The binder covers a long, helical face of the bacterial small ribosomal subunit protein bS20. This surface is rich in arginine and lysine, with a few histidines and small hydrophobic patches among them. The binder is an 88-residue minibinder of three helices.

Target sequence: MANIKSAKKRAKQSEVRRQRNVSARSMLRTAIKKVVKAIEAKDKASAEAAYKIAEPIMDRYGSRGLIHKNKANRHKSRLTNHIKALA

Starting binder sequence: DKEAERAFAKQFRAYAKEFDFEIETPLRALVAYEDFLDYLHDELQSAEEALAEAGGEDREEYREEIALLKKFIRIAEAIIRRLEKLVQ

All structures here are computed, and every effect described rests on a model's rating of the predicted interface, with nothing measured. Each variant is made from the working design, the best so far, and its changes are kept only if it outperforms that design.

## Variant 1: D20I and D35R

The binder's loop residue Asp20 has a backbone hydrogen bond with target Lys33, while Asp35 in helix 2 forms salt bridges with target Arg25 and Arg29. Replacing both sends computed binding sharply down, and the model cannot place the binder reliably. Charge repulsion between the new Arg35 and those arginines is a likely cause, although D20I may contribute.

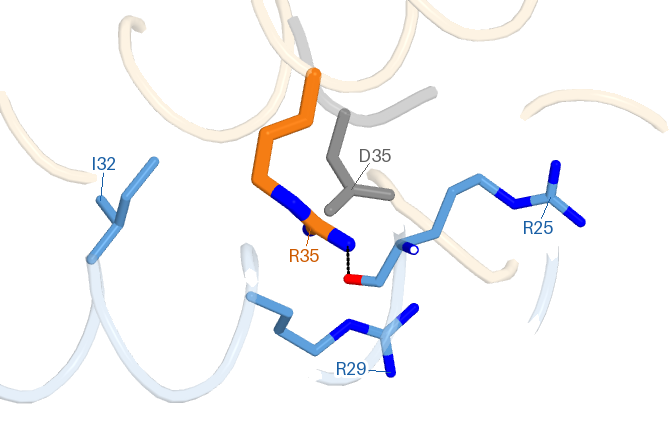
D35R beside target Arg25, Arg29 and Ile32, with the old side chain gray, the new one orange and target residues blue. Dashes in these pictures mark polar contacts in a single prediction; only those that persist from model to model count as bonds in the text.

## Variant 2: D35E and D58I

Here the binder's Asp35, partner of target Arg25 and Arg29, is lengthened, and Asp58 in helix 3, paired with target Lys9, becomes hydrophobic. Predicted binding is essentially unchanged. Glu35 lies against both arginines and keeps the bridge to Arg29, while Ile58 finds no lasting partner. Either acid seems to serve at position 35, and the Lys9 bridge looks dispensable.

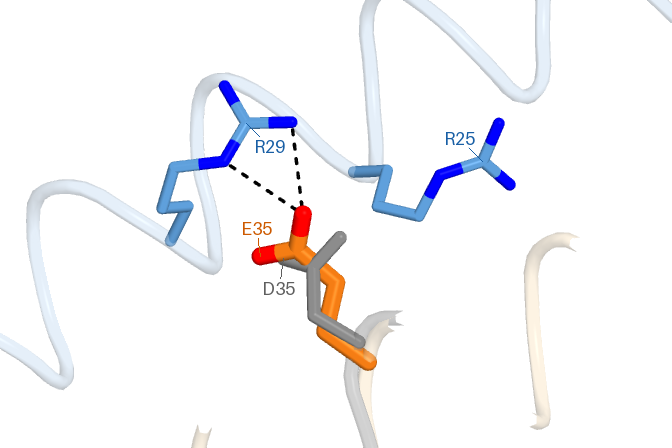
D35E with target Arg25 and Arg29.

## Variant 3: F19N

Phe19, in the binder's first helix, rests against target Arg29 and makes a backbone hydrogen bond with target Lys33. With asparagine here, predicted binding is improved. Asn19 retains both interactions and adds a hydrogen bond to Arg29, plausibly because its amide oxygen suits the guanidinium group. Binder Gln11 and Glu18 also pick up contacts at the target's N-terminus. F19N enters the working design.

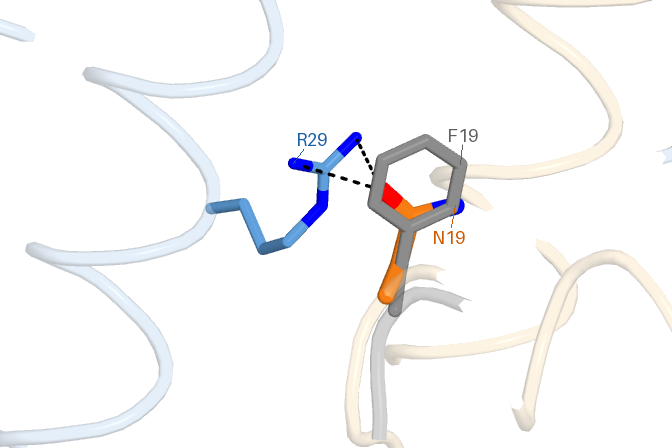
F19N with target Arg29.

## Variant 4: D20E and L37A

The binder's Asp20 meets target Lys33 through a backbone hydrogen bond, and Leu37 in helix 2 only grazes target Lys71. The variant performs about as well as the working design in silico. Glu20 preserves the bond and Ala37 still brushes Lys71, suggesting that neither original side chain is critical.

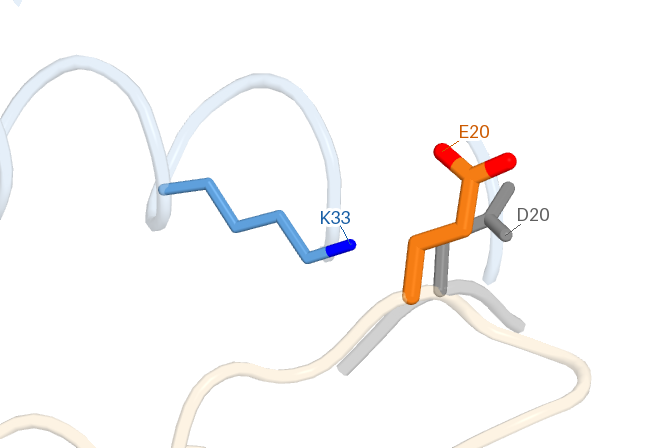
D20E with target Lys33.

## Variant 5: L27R and S46K

Both changes put positive charge on binder helix 2, where Leu27 nestles against target Val36, Arg78 and His82, and Ser46 hydrogen-bonds to target Ser14. The pair is predicted to destabilize the complex severely, and no dependable binding arrangement emerges. Losing a hydrophobic contact and adding cations opposite a basic surface could both hurt, but their effects cannot be separated.

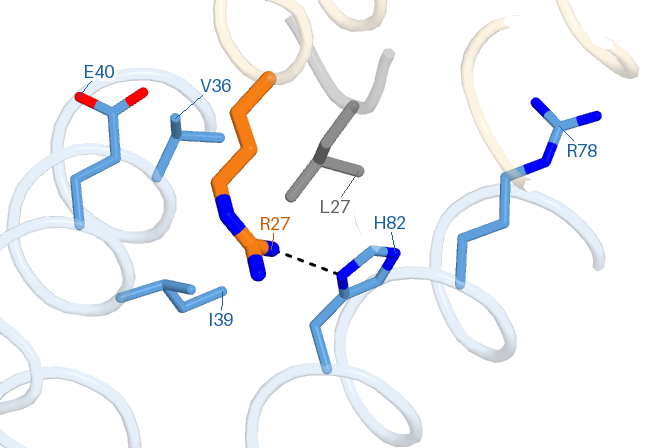
L27R among target Val36, Ile39, Glu40, Arg78 and His82.

## Variant 6: V31I and D35N

In binder helix 2, Val31 touches target Ile32, and Asp35 is salt-bridged to target Arg29. Although both replacements are chemically modest, computed binding falls steeply and the binder's position becomes uncertain. Asparagine has the shape of aspartate without its charge, so the lost salt bridge is a reasonable suspect. Crowding by Ile31 remains possible too.

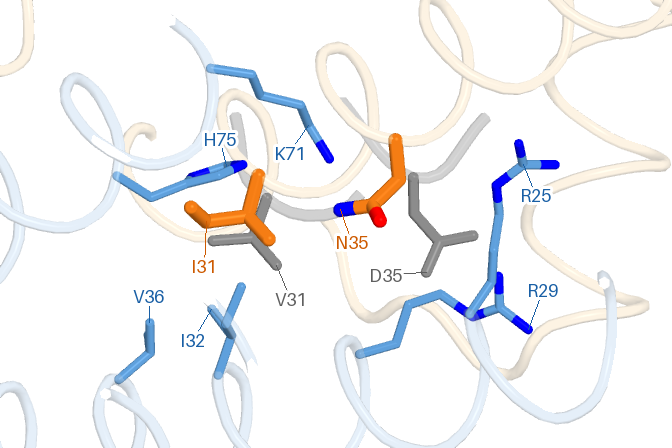
V31I and D35N with target Arg25, Arg29, Ile32, Val36, Lys71 and His75.

## Variant 7: L30Y and E49D

Leu30 of binder helix 2 leans on target Arg78. Farther along, Glu49 hydrogen-bonds to target Ser14 and pairs with target Arg17. The changes leave predicted binding about level. Tyr30 still lies against Arg78, and Asp49 touches Ser14 and keeps the Arg17 bridge, so each appears to cover its predecessor's main role.

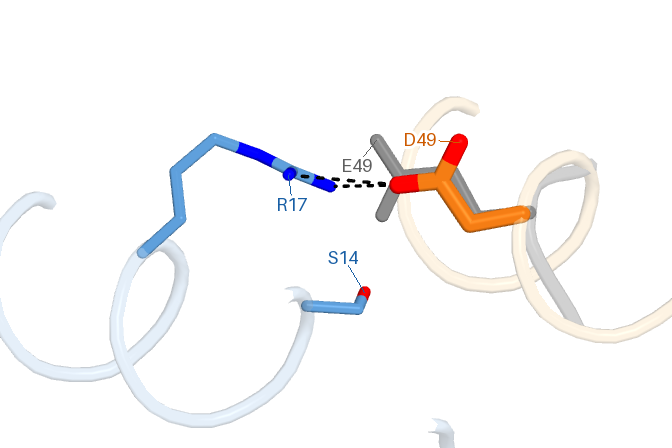
E49D with target Ser14 and Arg17.

## Variant 8: D38I

Asp38, midway along binder helix 2, contacts target Arg25, hydrogen-bonds to target Tyr61 and forms a salt bridge with target Lys71. Isoleucine is predicted to diminish binding. It touches the same residues but can make neither polar bond, which suggests that filling this space is not enough and that the carboxylate matters.

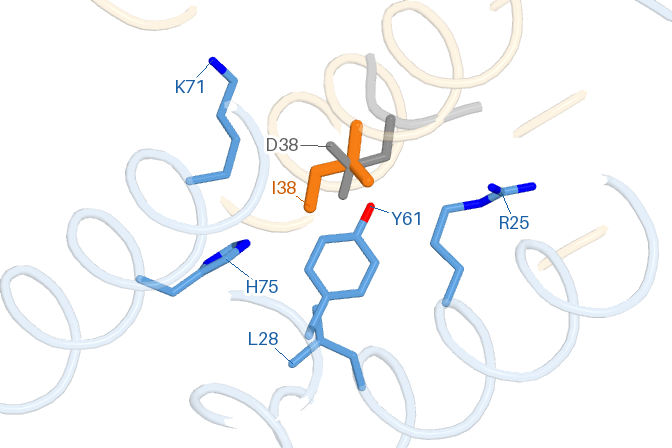
D38I with target Arg25, Leu28, Tyr61, Lys71 and His75.

## Variant 9: Q11N

Gln11 in binder helix 1 lies against target Asn3 and hydrogen-bonds to its backbone. Shortening it has no clear effect on computed binding. Asn11 loses that bond and merely skims target Ile4, and binder Glu18 lets go of target Met1. These N-terminal contacts probably contribute little.

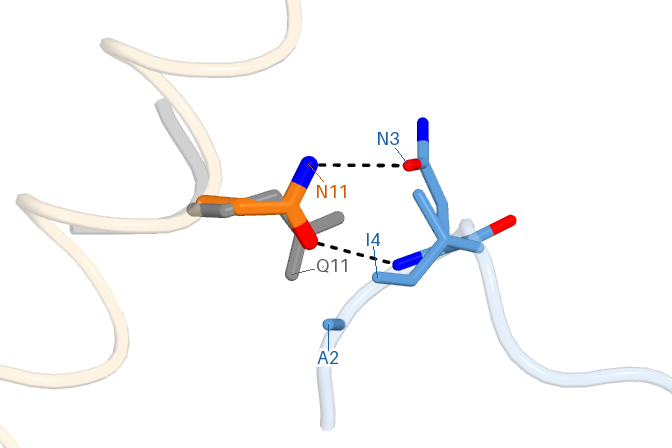
Q11N with target Ala2, Asn3 and Ile4.

## Variant 10: A50F

The small Ala50 of binder helix 2 makes only a glancing contact with target Lys9. With phenylalanine in its place, predicted binding holds steady. The ring reaches target Arg10, Gln13 and Ser14, while binder Ser46 loses its hydrogen bond to Ser14. There seems to be room for bulk, but the gains may only offset the losses.

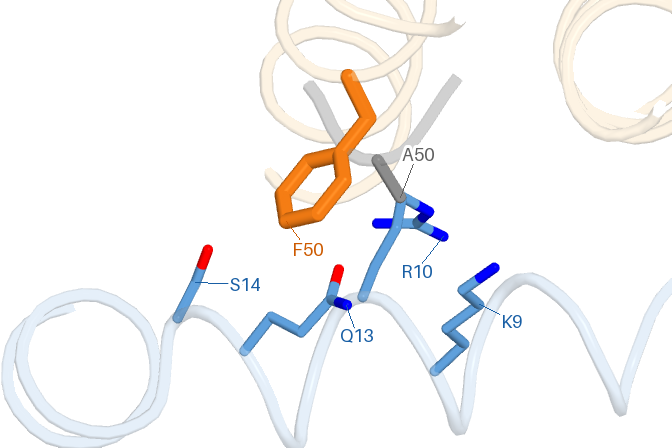
A50F with target Lys9, Arg10, Gln13 and Ser14.

## Variant 11: F21Y

The binder's loop residue Phe21 sits against target Arg29 and Lys33, and tyrosine adds a hydroxyl to its ring. This variant underperforms in silico. Tyr21 keeps the same partners, so its own contacts do not explain the drop. Elsewhere, binder Tyr15 loses its bond to target Arg25 and binder Glu34 its bridge to target Arg74, hinting at a shift in fit.

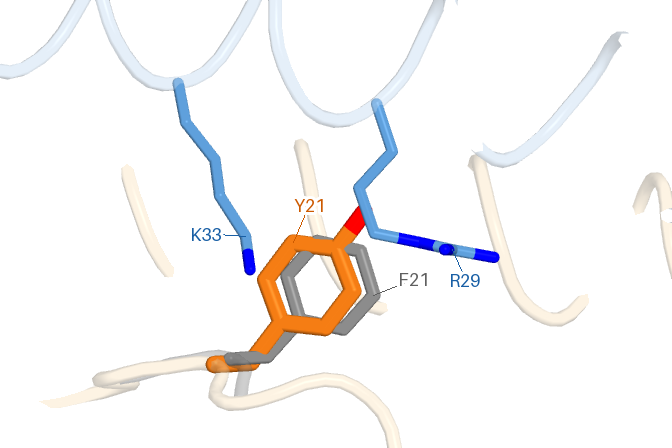
F21Y with target Arg29 and Lys33.

## Variant 12: D58W

In the working design, Asp58 of binder helix 3 is only just within reach of target Lys9. Computed binding goes down when it becomes tryptophan, even though the indole settles against Lys9. Since the variant carrying D58I showed no penalty, charge loss alone is an unlikely explanation. The large ring may be awkward here, but the contacts leave the cause unclear.

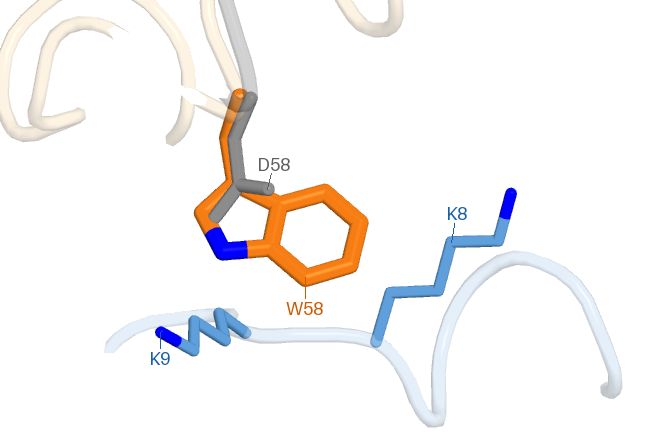
D58W with target Lys8 and Lys9.

## Variant 13: D20N and Y39L

The binder's Asp20 has its backbone bond with target Lys33. Tyr39, in helix 2, touches target Ala2 and Arg25 and hydrogen-bonds to the Ala2 backbone. Predicted binding stays much the same after both changes. Asn20 maintains the backbone bond, which evidently needs no charge. Leu39 gives up Ala2 but stays against Arg25, again implying a minor role for the target's N-terminus.

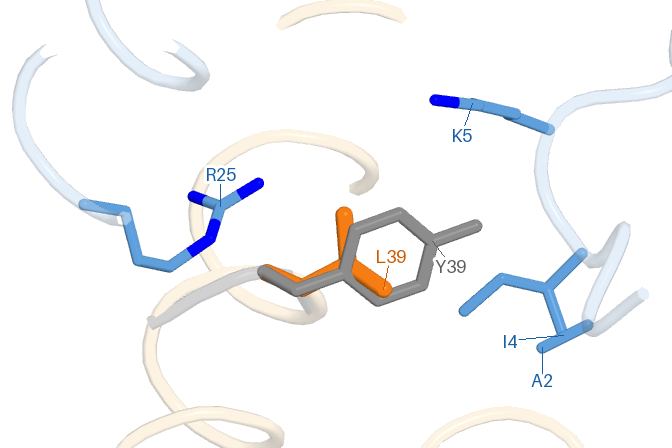
Y39L with target Ala2, Ile4, Lys5 and Arg25.

## Variant 14: E18D and D38G

Glu18 in binder helix 1 touches target Met1 and hydrogen-bonds to its backbone, while binder Asp38 engages target Arg25, Tyr61 and Lys71. Predicted binding is reduced. Asp18 has no persistent contact, and Gly38 retains only a faint one with Arg25. The result agrees with D38I in pointing to the carboxylate, though glycine may also loosen the helix and E18D may share the cost.

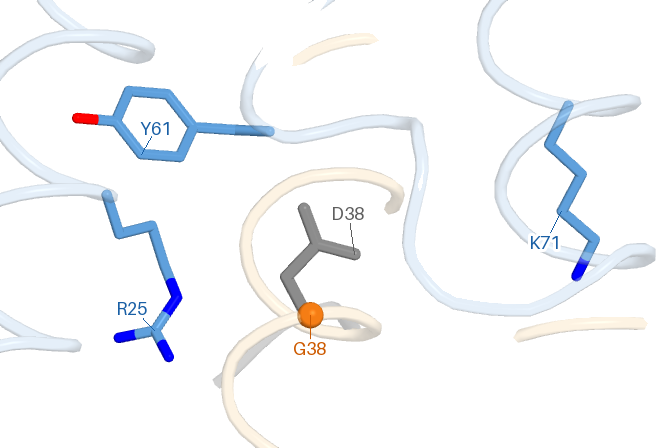
D38G with target Arg25, Tyr61 and Lys71.

## Variant 15: D35N and E61G

These changes remove the binder's Asp35, which pairs with target Arg29, and Glu61 in helix 3, which pairs with target Lys8. The variant underperforms by a wide margin in silico, with no trustworthy model of the complex. D35N has now accompanied such a loss with two different partners. That strengthens the case for negative charge at position 35, although the change is never tested alone.

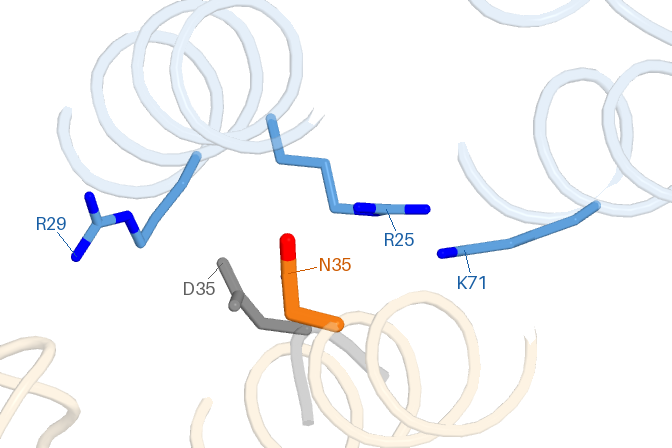
D35N with target Arg25, Arg29 and Lys71.

## Variant 16: Y15D

From binder helix 1, Tyr15 touches target Ala2 and hydrogen-bonds to target Arg25 and Arg29. Aspartate in this position is predicted to destabilize the complex. Asp15 forms no stable contact with the target, probably because it is too short to reach the arginines. A complementary charge seems of little use without the right length.

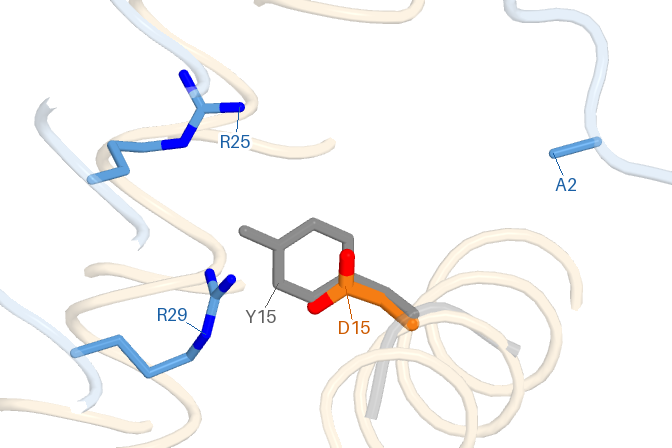
Y15D with target Ala2, Arg25 and Arg29.

## Variant 17: E61W

Tryptophan replaces the binder's Glu61, the helix 3 residue salt-bridged to target Lys8. Computed binding hardly moves. Trp61 lies along Lys8, so either this contact compensates for the bridge or the site matters little. Losing the charge at position 61 therefore seems unlikely to explain the outcome of variant 15.

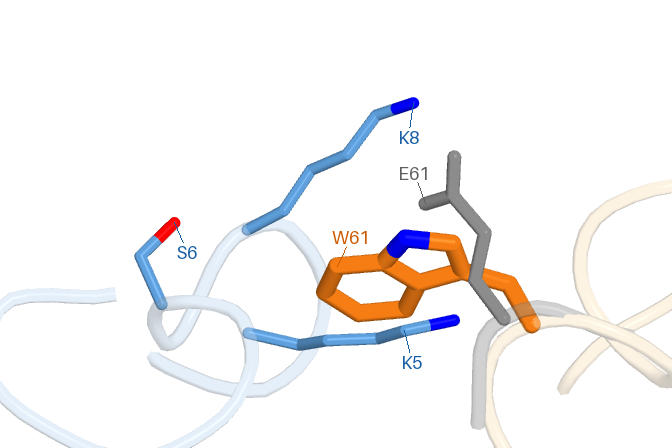
E61W with target Lys5, Ser6 and Lys8.

## Variant 18: E34D and D42A

In binder helix 2, Glu34 bridges target Arg74 and Arg78 and touches target His75. Asp42 hydrogen-bonds to target Asn21 and pairs with target Arg25. Together the changes are predicted to diminish binding greatly. The shorter Asp34 hydrogen-bonds to His75 but loses its salt bridges, and Ala42 has no lasting partner. The missing bridges are the likely cause, though neither change is isolated.

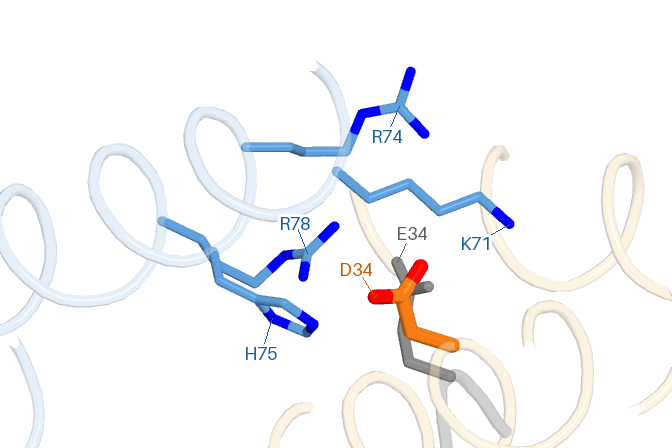
E34D with target Lys71, Arg74, His75 and Arg78.

## Variant 19: V31E and H41Y

Both positions lie in binder helix 2, where Val31 touches target Ile32 and His41 has no consistent target contact. Computed binding goes up. Glu31 contacts target Ile32 and Val36, hydrogen-bonds to target His75 and forms a salt bridge with target Arg78. Tyr41 rests against target Ile67 and Lys71, and neighboring binder Asp42 gains bonds to target Tyr61 and Arg64. Glutamate plausibly suits a site that is partly hydrophobic and partly basic, while tyrosine covers unused surface, but the credit cannot be divided. Both changes enter the working design.

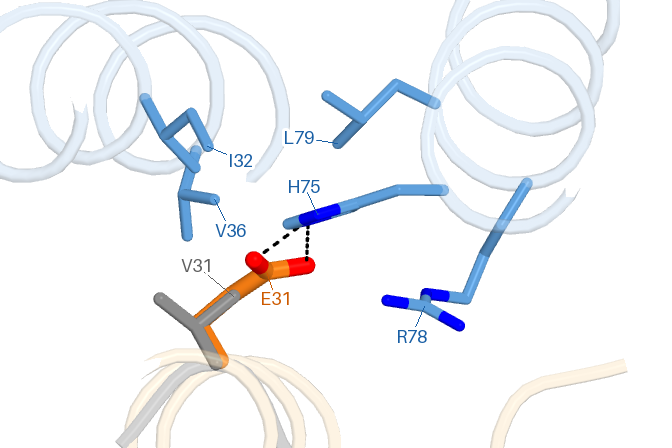
V31E with target Ile32, Val36, His75, Arg78 and Leu79.

## The final design and its target

The best design carries F19N, V31E and H41Y. It far outperforms the starting binder in silico, and its interface is predicted with confidence.

Final binder sequence: DKEAERAFAKQFRAYAKENDFEIETPLRALEAYEDFLDYLYDELQSAEEALAEAGGEDREEYREEIALLKKFIRIAEAIIRRLEKLVQ

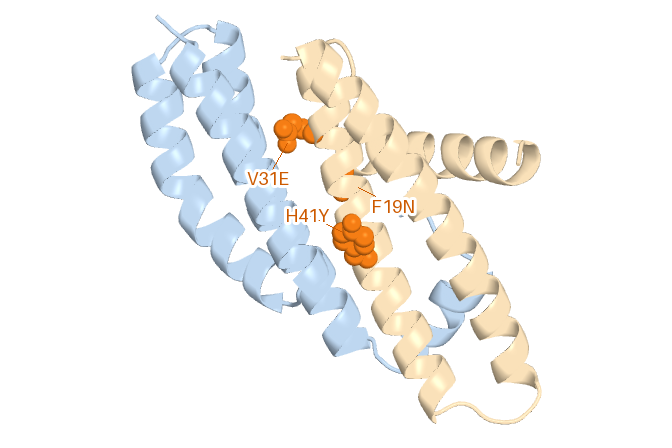
The final complex, with the target pale blue, the binder pale orange and side chains that differ from the start as orange spheres.

The predictions favor a strip of well-placed acids along binder helix 2. Glu31 and Glu34 serve the target's cluster of Arg74, His75 and Arg78. Position 35 appears to need aspartate or glutamate opposite target Arg29, Asp38 pairs with target Lys71, and Asp42 reaches target Arg25 and Arg64. The evidence is most direct for position 38, since the other four were changed only in pairs.

Around this strip, the favored binder has hydrogen-bonding side chains that reach the target's arginines, as Tyr15 and Asn19 do. It also keeps hydrophobic or aromatic contacts: Phe21 against target Arg29 and Lys33, Leu27 against target Val36, and Tyr41 against target Ile67 and Lys71. Binder positions 11, 20, 30, 37, 39, 49, 50 and 61 each accept at least one replacement with little predicted effect.

The predictions argue against adding positive charge to the binding face, neutralizing the central acids, or shortening side chains that must reach a partner. They also disfavor tyrosine at binder position 21 and tryptophan at 58. On this surface, extra bulk alone is expected to offer less than a charge or hydrogen bond delivered at the right distance.